The target was a bacterial DUF4442 domain-containing protein: MSAPRRTAGERLLSAWRALSGLPGGRLLFTCLVRLMIPYTGSVWPRVEVLEPGHAKISIRQRRRLEQHLGSIHAMALANVAEFASGAAMSTAIPAGYRGIVTKMQIEYFKKARGTVTAEAWATLPDLSVEAEHEFVSAVRDEAGDVVASAVVTWRLGPMQ

The starting design was an 81-residue minibinder: QEQILRVRAKEKPESDEDDVVVIISYVIDDNGKETLGLLGSMQGKEIAEKIKENKIYLAKGKVLLPDFNVYIGEIEAALDQ

Backbone model:
């Protein structure tokens, strides 16, 4: 696959728009994520919403994602929280910019069981200079309770 | 437009409640070069149970997302090794 100069967010959103309306298209998109970004794909993320600056991504409790007490592992929650924040951020910024995670803080409030959904919003940040920007992701269970909340710091700057 | 594809399944597809199965696979060209991609099939769970890791299949499909080697189509036959 060629790596054109367009942003990862542009490619992600384009693929989502092409696939999401098709029968099985969301599963196709999950598998595309697993193909392109294997670590992110390891939690089997199901994208529910992807729009510029807004992402909702769910994961199901699976044996391979469980910690020893029978709930979803803290690192699986961190994975999906980071993915949601990155998807919201990368679809919010214009072409010609790139980012890298430099810090992540996550707090856990409730044992996560069943299906949980990470949701994040990003407004267009000030990109006049290369700088760090924070993006919040909340992970909720089926009851609507926040099980985890992450602040993900991205250093954003223009591509070369 | 449909084309005949030789694909090697990278892994056994997961069963799902949907009628669509997604096969992560290598598309094999006439020179034996393999390129990783996806084949979505409306054949559903019935075909998912028959697909085995590293086995080669003949499929009939059309490209859906060329930049990502995403195809939609049908498994026609298993090919022997």
């Amino acid at each position: 696959m060629s790596a054109p100069r367009r942003t990862a967010g542009e490619r992600l959103l384009s693929a989502w728009r092409a696939l999401s309306g098709l029968p099985g298209g969301r599963l196709l998109f999950t598998c595309l994520v697993r193909l392109m970004i294997p670590y992110t794909g390891s939690v089997w993320p199901r994208v529910e919403v992807l729009e510029p600056g807004h992402a909702k991504i769910s994961i199901r409790q699976r044996r391979r994602l469980e910690q020893h007490l029978g709930s979803i592992h803290a690192m699986a929650l961190a994975n999906v929280a980071e993915f949601a924040s990155g998807a919201a951020m990368s679809t919010a910024i214009p072409a010609g910019y790139r980012g890298i995670v430099t810090k992540m803080q996550i707090e856990y409030f409730k044992k996560a069981r069943g299906t949980v959904t990470a949701e994040a919003w990003a407004t267009l940040p000030d990109l006049s200079v290369e700088a760090e920007h924070e993006f919040v992701s909340a992970v909720r269970d089926e009851a609507g309770d926040v099980v985890a909340s992450a602040v993900v710091t991205w250093r954003l700057g223009p591509m070369q | 437009q449909e084309q005949i594809l030789r694909v090697r399944a990278k892994e056994k597809p997961e069963s799902d409640e949907d009628d669509v199965v997604v096969i992560i696979s290598y598309v094999i060209d006439d020179n034996g070069k393999e390129t990783l991609g996806l084949l979505g099939s409306m054949q559903g769970k019935e075909i998912a149970e028959k697909i085995k890791e590293n086995k080669i299949y003949l499929a009939k499909g059309k490209v859906l997302l060329p930049d990502f080697n995403v195809y939609i189509g049908e498994i026609e036959a298993a090919l022997d090794q």

The site was a largely hydrophobic helical surface, including the target's Ala15, Leu19, Leu27, Leu28, Cys31, Leu32, Leu35 and Met36, bordered by Pro23, Trp44 and several arginines. The binder met it with strands and loops. All structures and outcomes here were computed, and none was measured at the bench.

## Mutant 1: V22L

The V22L variant was predicted to bind far worse than the parent sequence, the best design so far. The binder's Val22, in strand 2, had rested against target Leu27, Leu28 and Cys31. With leucine, the binder could not be placed reliably, suggesting little room for a longer side chain.

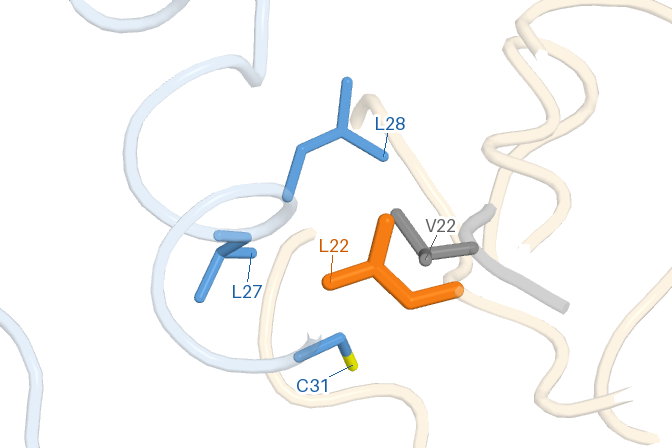
V22L beside target Leu27, Leu28 and Cys31, with the old side chain gray, the new one orange and target residues blue. Each close-up shows one of several predicted models, with close polar atoms joined by dashes; the description keeps to bonds found in a majority of the models.

## Mutant 2: L65T

L65T was classed as sharply reducing predicted affinity. Leu65, in binder strand 4, had covered target Ala15 and Leu19, and the mutant had no dependable binding geometry. Threonine was probably too short and polar for that patch.

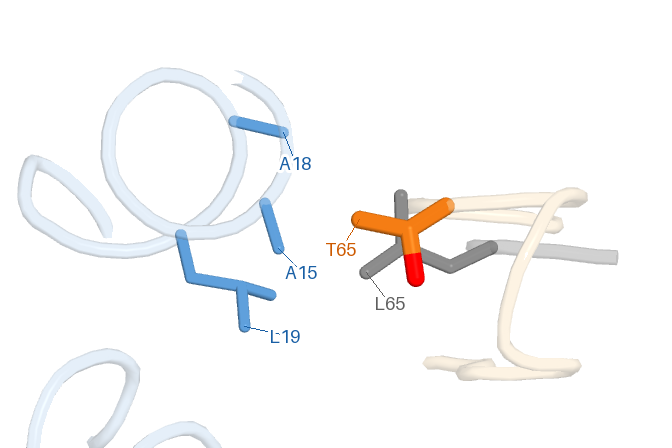
L65T with target Ala15, Ala18 and Leu19.

## Mutant 3: F68P

The outcome of F68P was a loss of predicted binding. The binder's loop residue Phe68 had touched target Arg11, Leu32 and Met36. Proline kept the latter two but lost Arg11, and may also have constrained the loop.

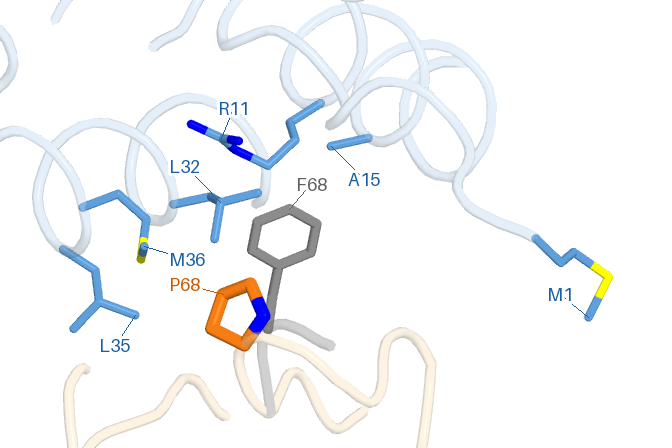
F68P with target Arg11, Leu32, Met36 and their neighbours.

## Mutant 4: L36W+L38E+F68W

In the modelling, L36W+L38E+F68W bound far less strongly than the parent sequence. In binder strand 3, Leu36 had met target Leu35, and Leu38 had met target Leu28, Cys31 and Leu32. No reliable complex emerged. Burying a glutamate could explain that, though either tryptophan might also have crowded the interface.

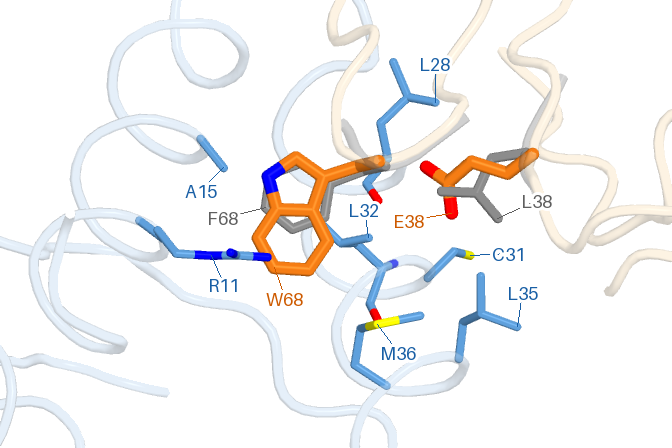
F68W and L38E with target residues including Arg11, Leu28, Cys31 and Leu32.

## Mutant 5: D16Q

For D16Q, the interface was predicted to bind better, and the change was carried forward. The binder's loop traded a salt bridge between Asp16 and target Arg46 for a glancing contact with target Leu27, against which binder Glu17 now also settled. The benefit may have come from a rearrangement of this acidic loop more than from glutamine's own contact.

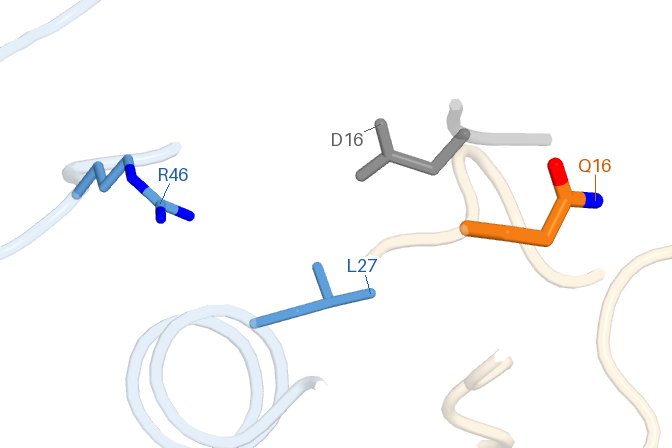
D16Q with target Leu27 and Arg46.

## Mutant 6: E14W+E17Q+V22F

E14W+E17Q+V22F was classed as greatly lowering computed affinity. In the binder's loop, Glu14 had hydrogen-bonded to target Trp44, while Glu17 had engaged target Arg46 and the Leu27 backbone. The mutant could not be positioned with confidence. Disturbing those polar links or forcing a ring into binder position 22 could each have been responsible.

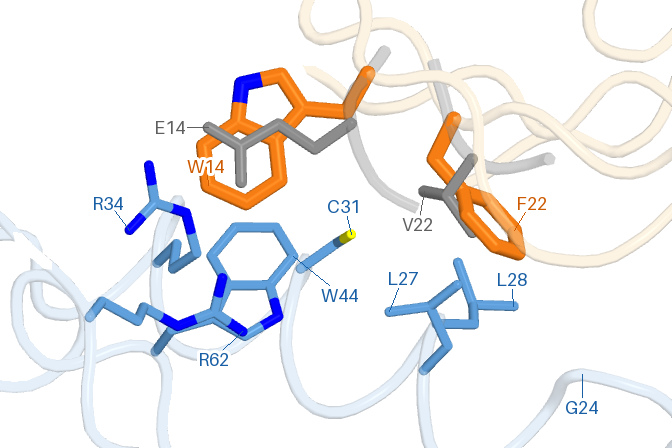
V22F and E14W with target residues including Leu27, Cys31, Trp44 and Arg62.

## Mutant 7: E14S+V22M+L38V

The result of E14S+V22M+L38V was a large loss of predicted binding, with no trustworthy placement. The changes shortened the partner of target Trp44 and resized both strand residues facing target Leu28 and Cys31. Staying hydrophobic may not have been enough there, although the serine confounded that reading.

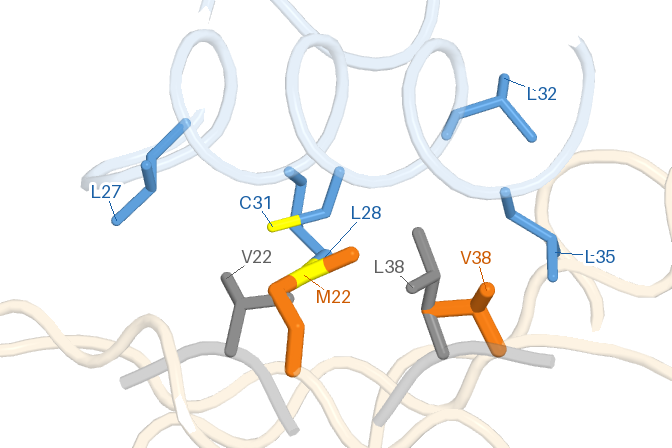
V22M and L38V with target Leu27, Leu28, Cys31, Leu32 and Leu35.

## Mutant 8: D18T+L38F+L65V

D18T+L38F+L65V was expected to bind far more weakly than the parent sequence. The binder's loop residue Asp18 had touched target Pro23 and hydrogen-bonded to the Gly24 backbone. With the new complex uncertain, disruption there could not be separated from added bulk at binder position 38 or shorter reach at 65.

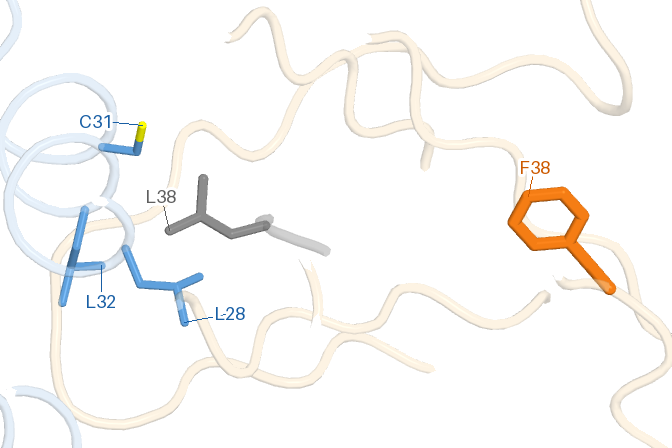
L38F, laid onto the earlier design's pose, with target Leu28, Cys31 and Leu32.

## Mutant 9: D67E

The D67E variant was predicted to bind about as well as the parent sequence and was not kept. The binder's loop residue Asp67 had lacked a steady partner, whereas the longer glutamate formed salt bridges with target Arg6 and Arg11. Binder Leu38 meanwhile lost target Leu28, perhaps offsetting the gain.

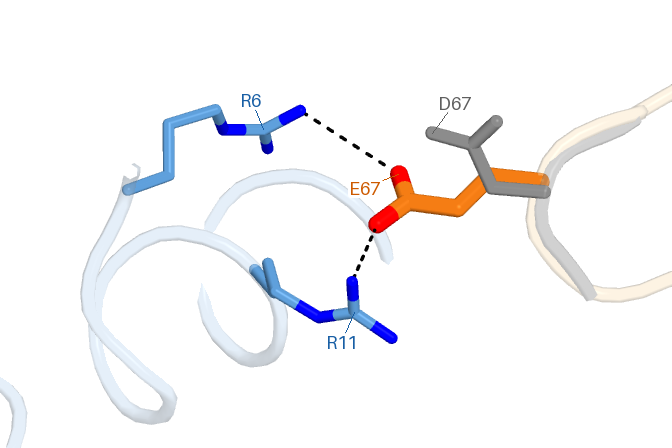
D67E with target Arg6 and Arg11.

## Mutant 10: I24P+D67E+V70I

I24P+D67E+V70I was classed as enhancing predicted affinity and became the parent sequence. In binder strand 5, Val70 had only grazed target Leu28 and Leu32, while the larger isoleucine sat against Leu32. Binder Glu67 paired with target Arg6, and binder Leu65 gained target Ala18. Proline at 24, in strand 2, gave up a faint contact with target Leu35. No single change could be credited.

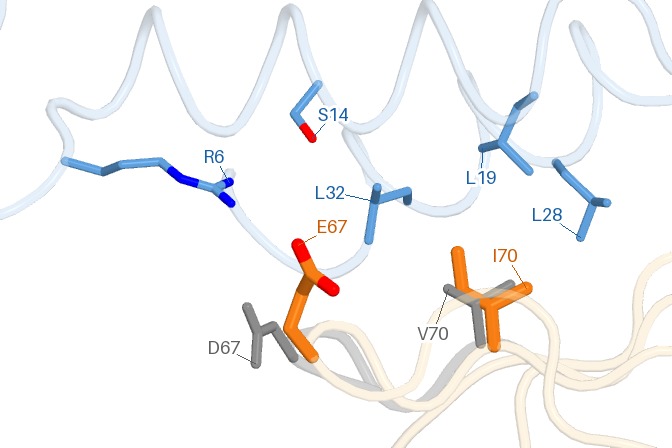
V70I and D67E with target residues including Arg6, Leu28 and Leu32.

## Mutant 11: Q16L+V22W+G37R

Q16L+V22W+G37R brought a large loss of modelled binding and left the binder's position uncertain. Binder Gln16 had lain against target Leu27 and Trp44, and Gly37, in strand 3, had skimmed target Leu35. Tryptophan plausibly overfilled the space of binder Val22, but the other changes may have contributed.

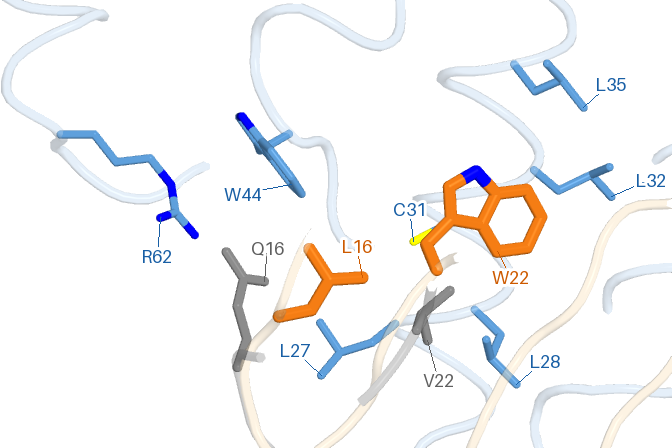
V22W and Q16L with target residues including Leu27, Leu28, Cys31 and Trp44.

## Mutant 12: M42Y

In the prediction, M42Y bound more strongly than the parent sequence, and it was kept. The binder's loop residue Met42 had leaned on target Pro23. Tyrosine preserved that contact and added a hydrogen bond to the proline's backbone, probably suiting this partly polar edge. Binder Asp18 also gained target Leu27 and Arg46, and binder Asp19 reached Pro23.

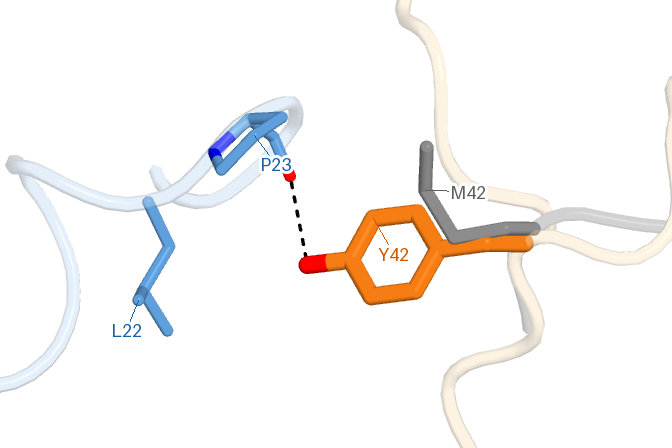
M42Y with target Leu22 and Pro23.

## Mutant 13: E67D

For E67D, the interface was predicted to bind far worse. Salt bridges to target Arg6 and Arg11 dwindled to marginal contacts, presumably because aspartate fell short. Binder Asp18 and Asp19 also lost their recent gains, while Glu17 picked up target Arg46. Since D67E alone had been neutral earlier, glutamate's value apparently depended on the surrounding sequence.

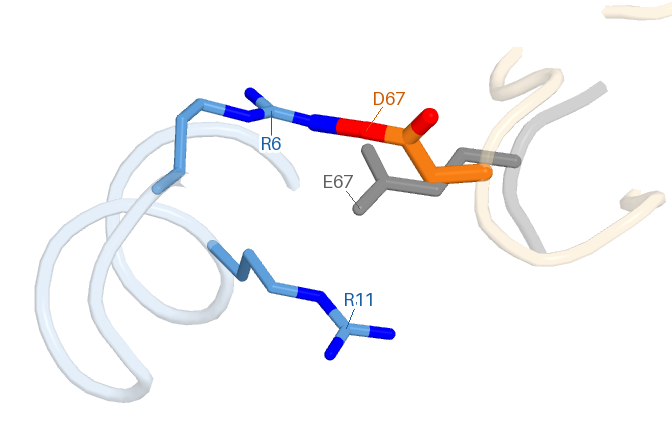
E67D with target Arg6 and Arg11.

## Mutant 14: F68L

F68L was classed as reducing predicted affinity. Binder Phe68 had by now spanned target Arg11, Ala15, Leu32 and Met36, and leucine held only the last two. Binder Ile70 gained target Leu19, apparently too little to make up for the ring.

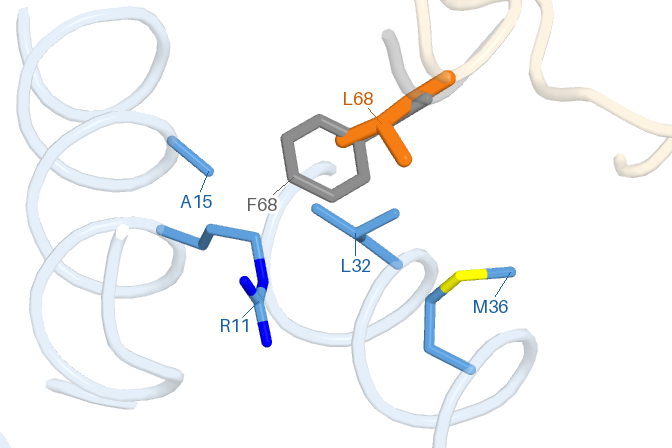
F68L with target Arg11, Ala15, Leu32 and Met36.

## Mutant 15: G40I

The outcome of G40I was no real shift in predicted binding, so glycine stayed. Gly40, in binder strand 3, had scarcely reached target Leu28, which now met binder Ile40, Leu38 and Ile70. Binder Asp18 and Asp19 lost contacts with target Leu27, Arg46 and Pro23, possibly cancelling the extra packing.

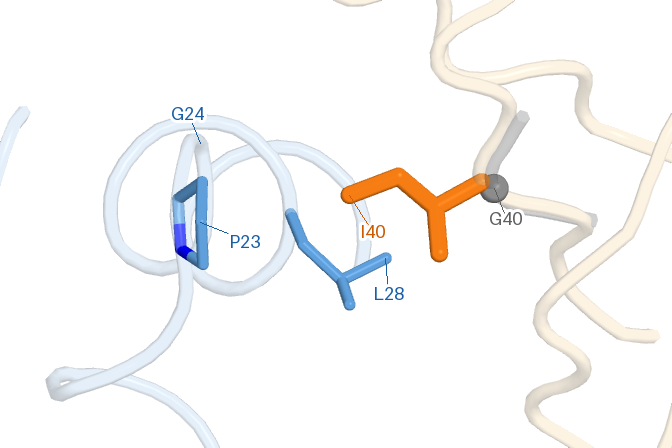
G40I with target Pro23, Gly24 and Leu28.

## Mutant 16: G40W

As modelled, G40W bound far less strongly than the parent sequence. Tryptophan touched target Leu22 and Leu28 and hydrogen-bonded to the Pro23 backbone. Gains and losses elsewhere matched those of G40I, so the contacts did not explain the drop, though strain from the bulky ring was possible.

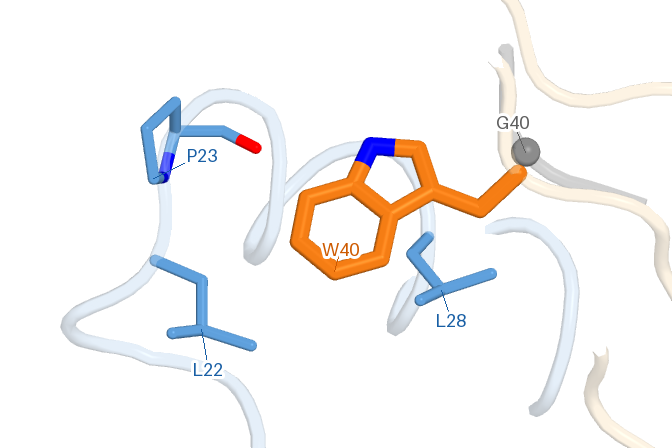
G40W with target Leu22, Pro23 and Leu28.

## Mutant 17: F68P

On this later parent sequence, F68P was predicted to bind far worse. Proline again held target Leu32 and Met36 but lost Arg11 and Ala15. Binder Glu67 also lost target Arg6, suggesting a disturbed loop. Farther away, binder Gln16 and Asp19 lost contacts while Glu17 gained target Arg46.

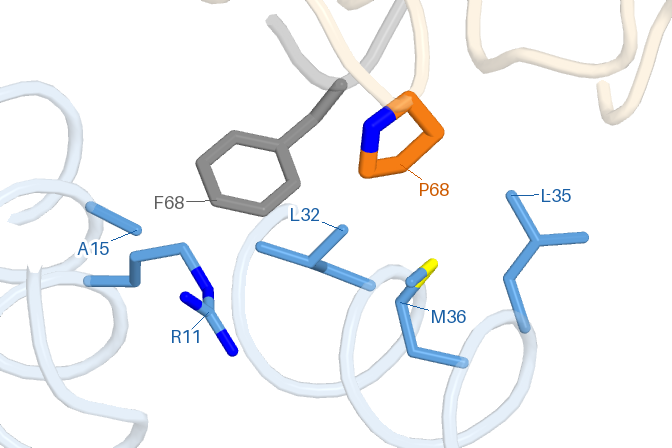
F68P with target Arg11, Ala15, Leu32, Leu35 and Met36.

## The best design

The top-ranked variant carried D16Q+I24P+M42Y+D67E+V70I and was predicted, with a confidently modelled interface, to bind far better than the start: QEQILRVRAKEKPESQEDDVVVIPSYVIDDNGKETLGLLGSYQGKEIAEKIKENKIYLAKGKVLLPEFNIYIGEIEAALDQ

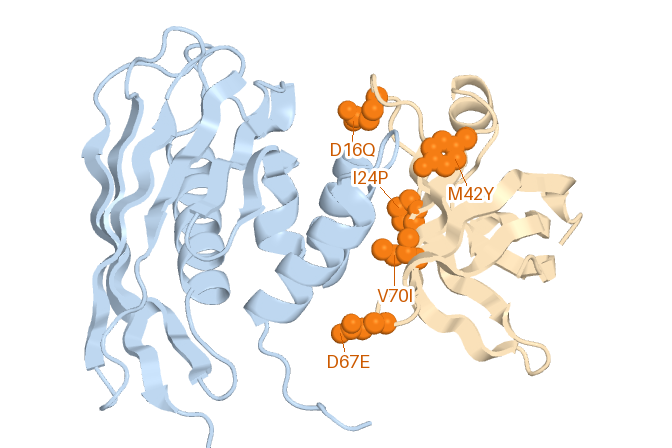
The final complex, with the target pale blue, the binder pale orange and side chains that differ from the start as orange spheres.

The predictions favored closely fitted aliphatic side chains over the target's helices: the binder's Val22, Leu36, Leu38, Leu64, Leu65 and Ile70. Of these, only Val22 and Leu65 were tested singly, and Leu64 was never varied. At binder position 68, phenylalanine gave a reach that neither leucine nor proline matched.

Around that core, they favored a tyrosine at 42 that could both cover target Pro23 and bond to its backbone, neutral glutamine over aspartate at 16 and, in the later design, a glutamate at 67 long enough to reach target Arg6 and Arg11. They disfavored enlarging binder Val22, shortening Leu65 and placing tryptophan at 40, and every combination that replaced Leu38 or Glu14 also fared poorly.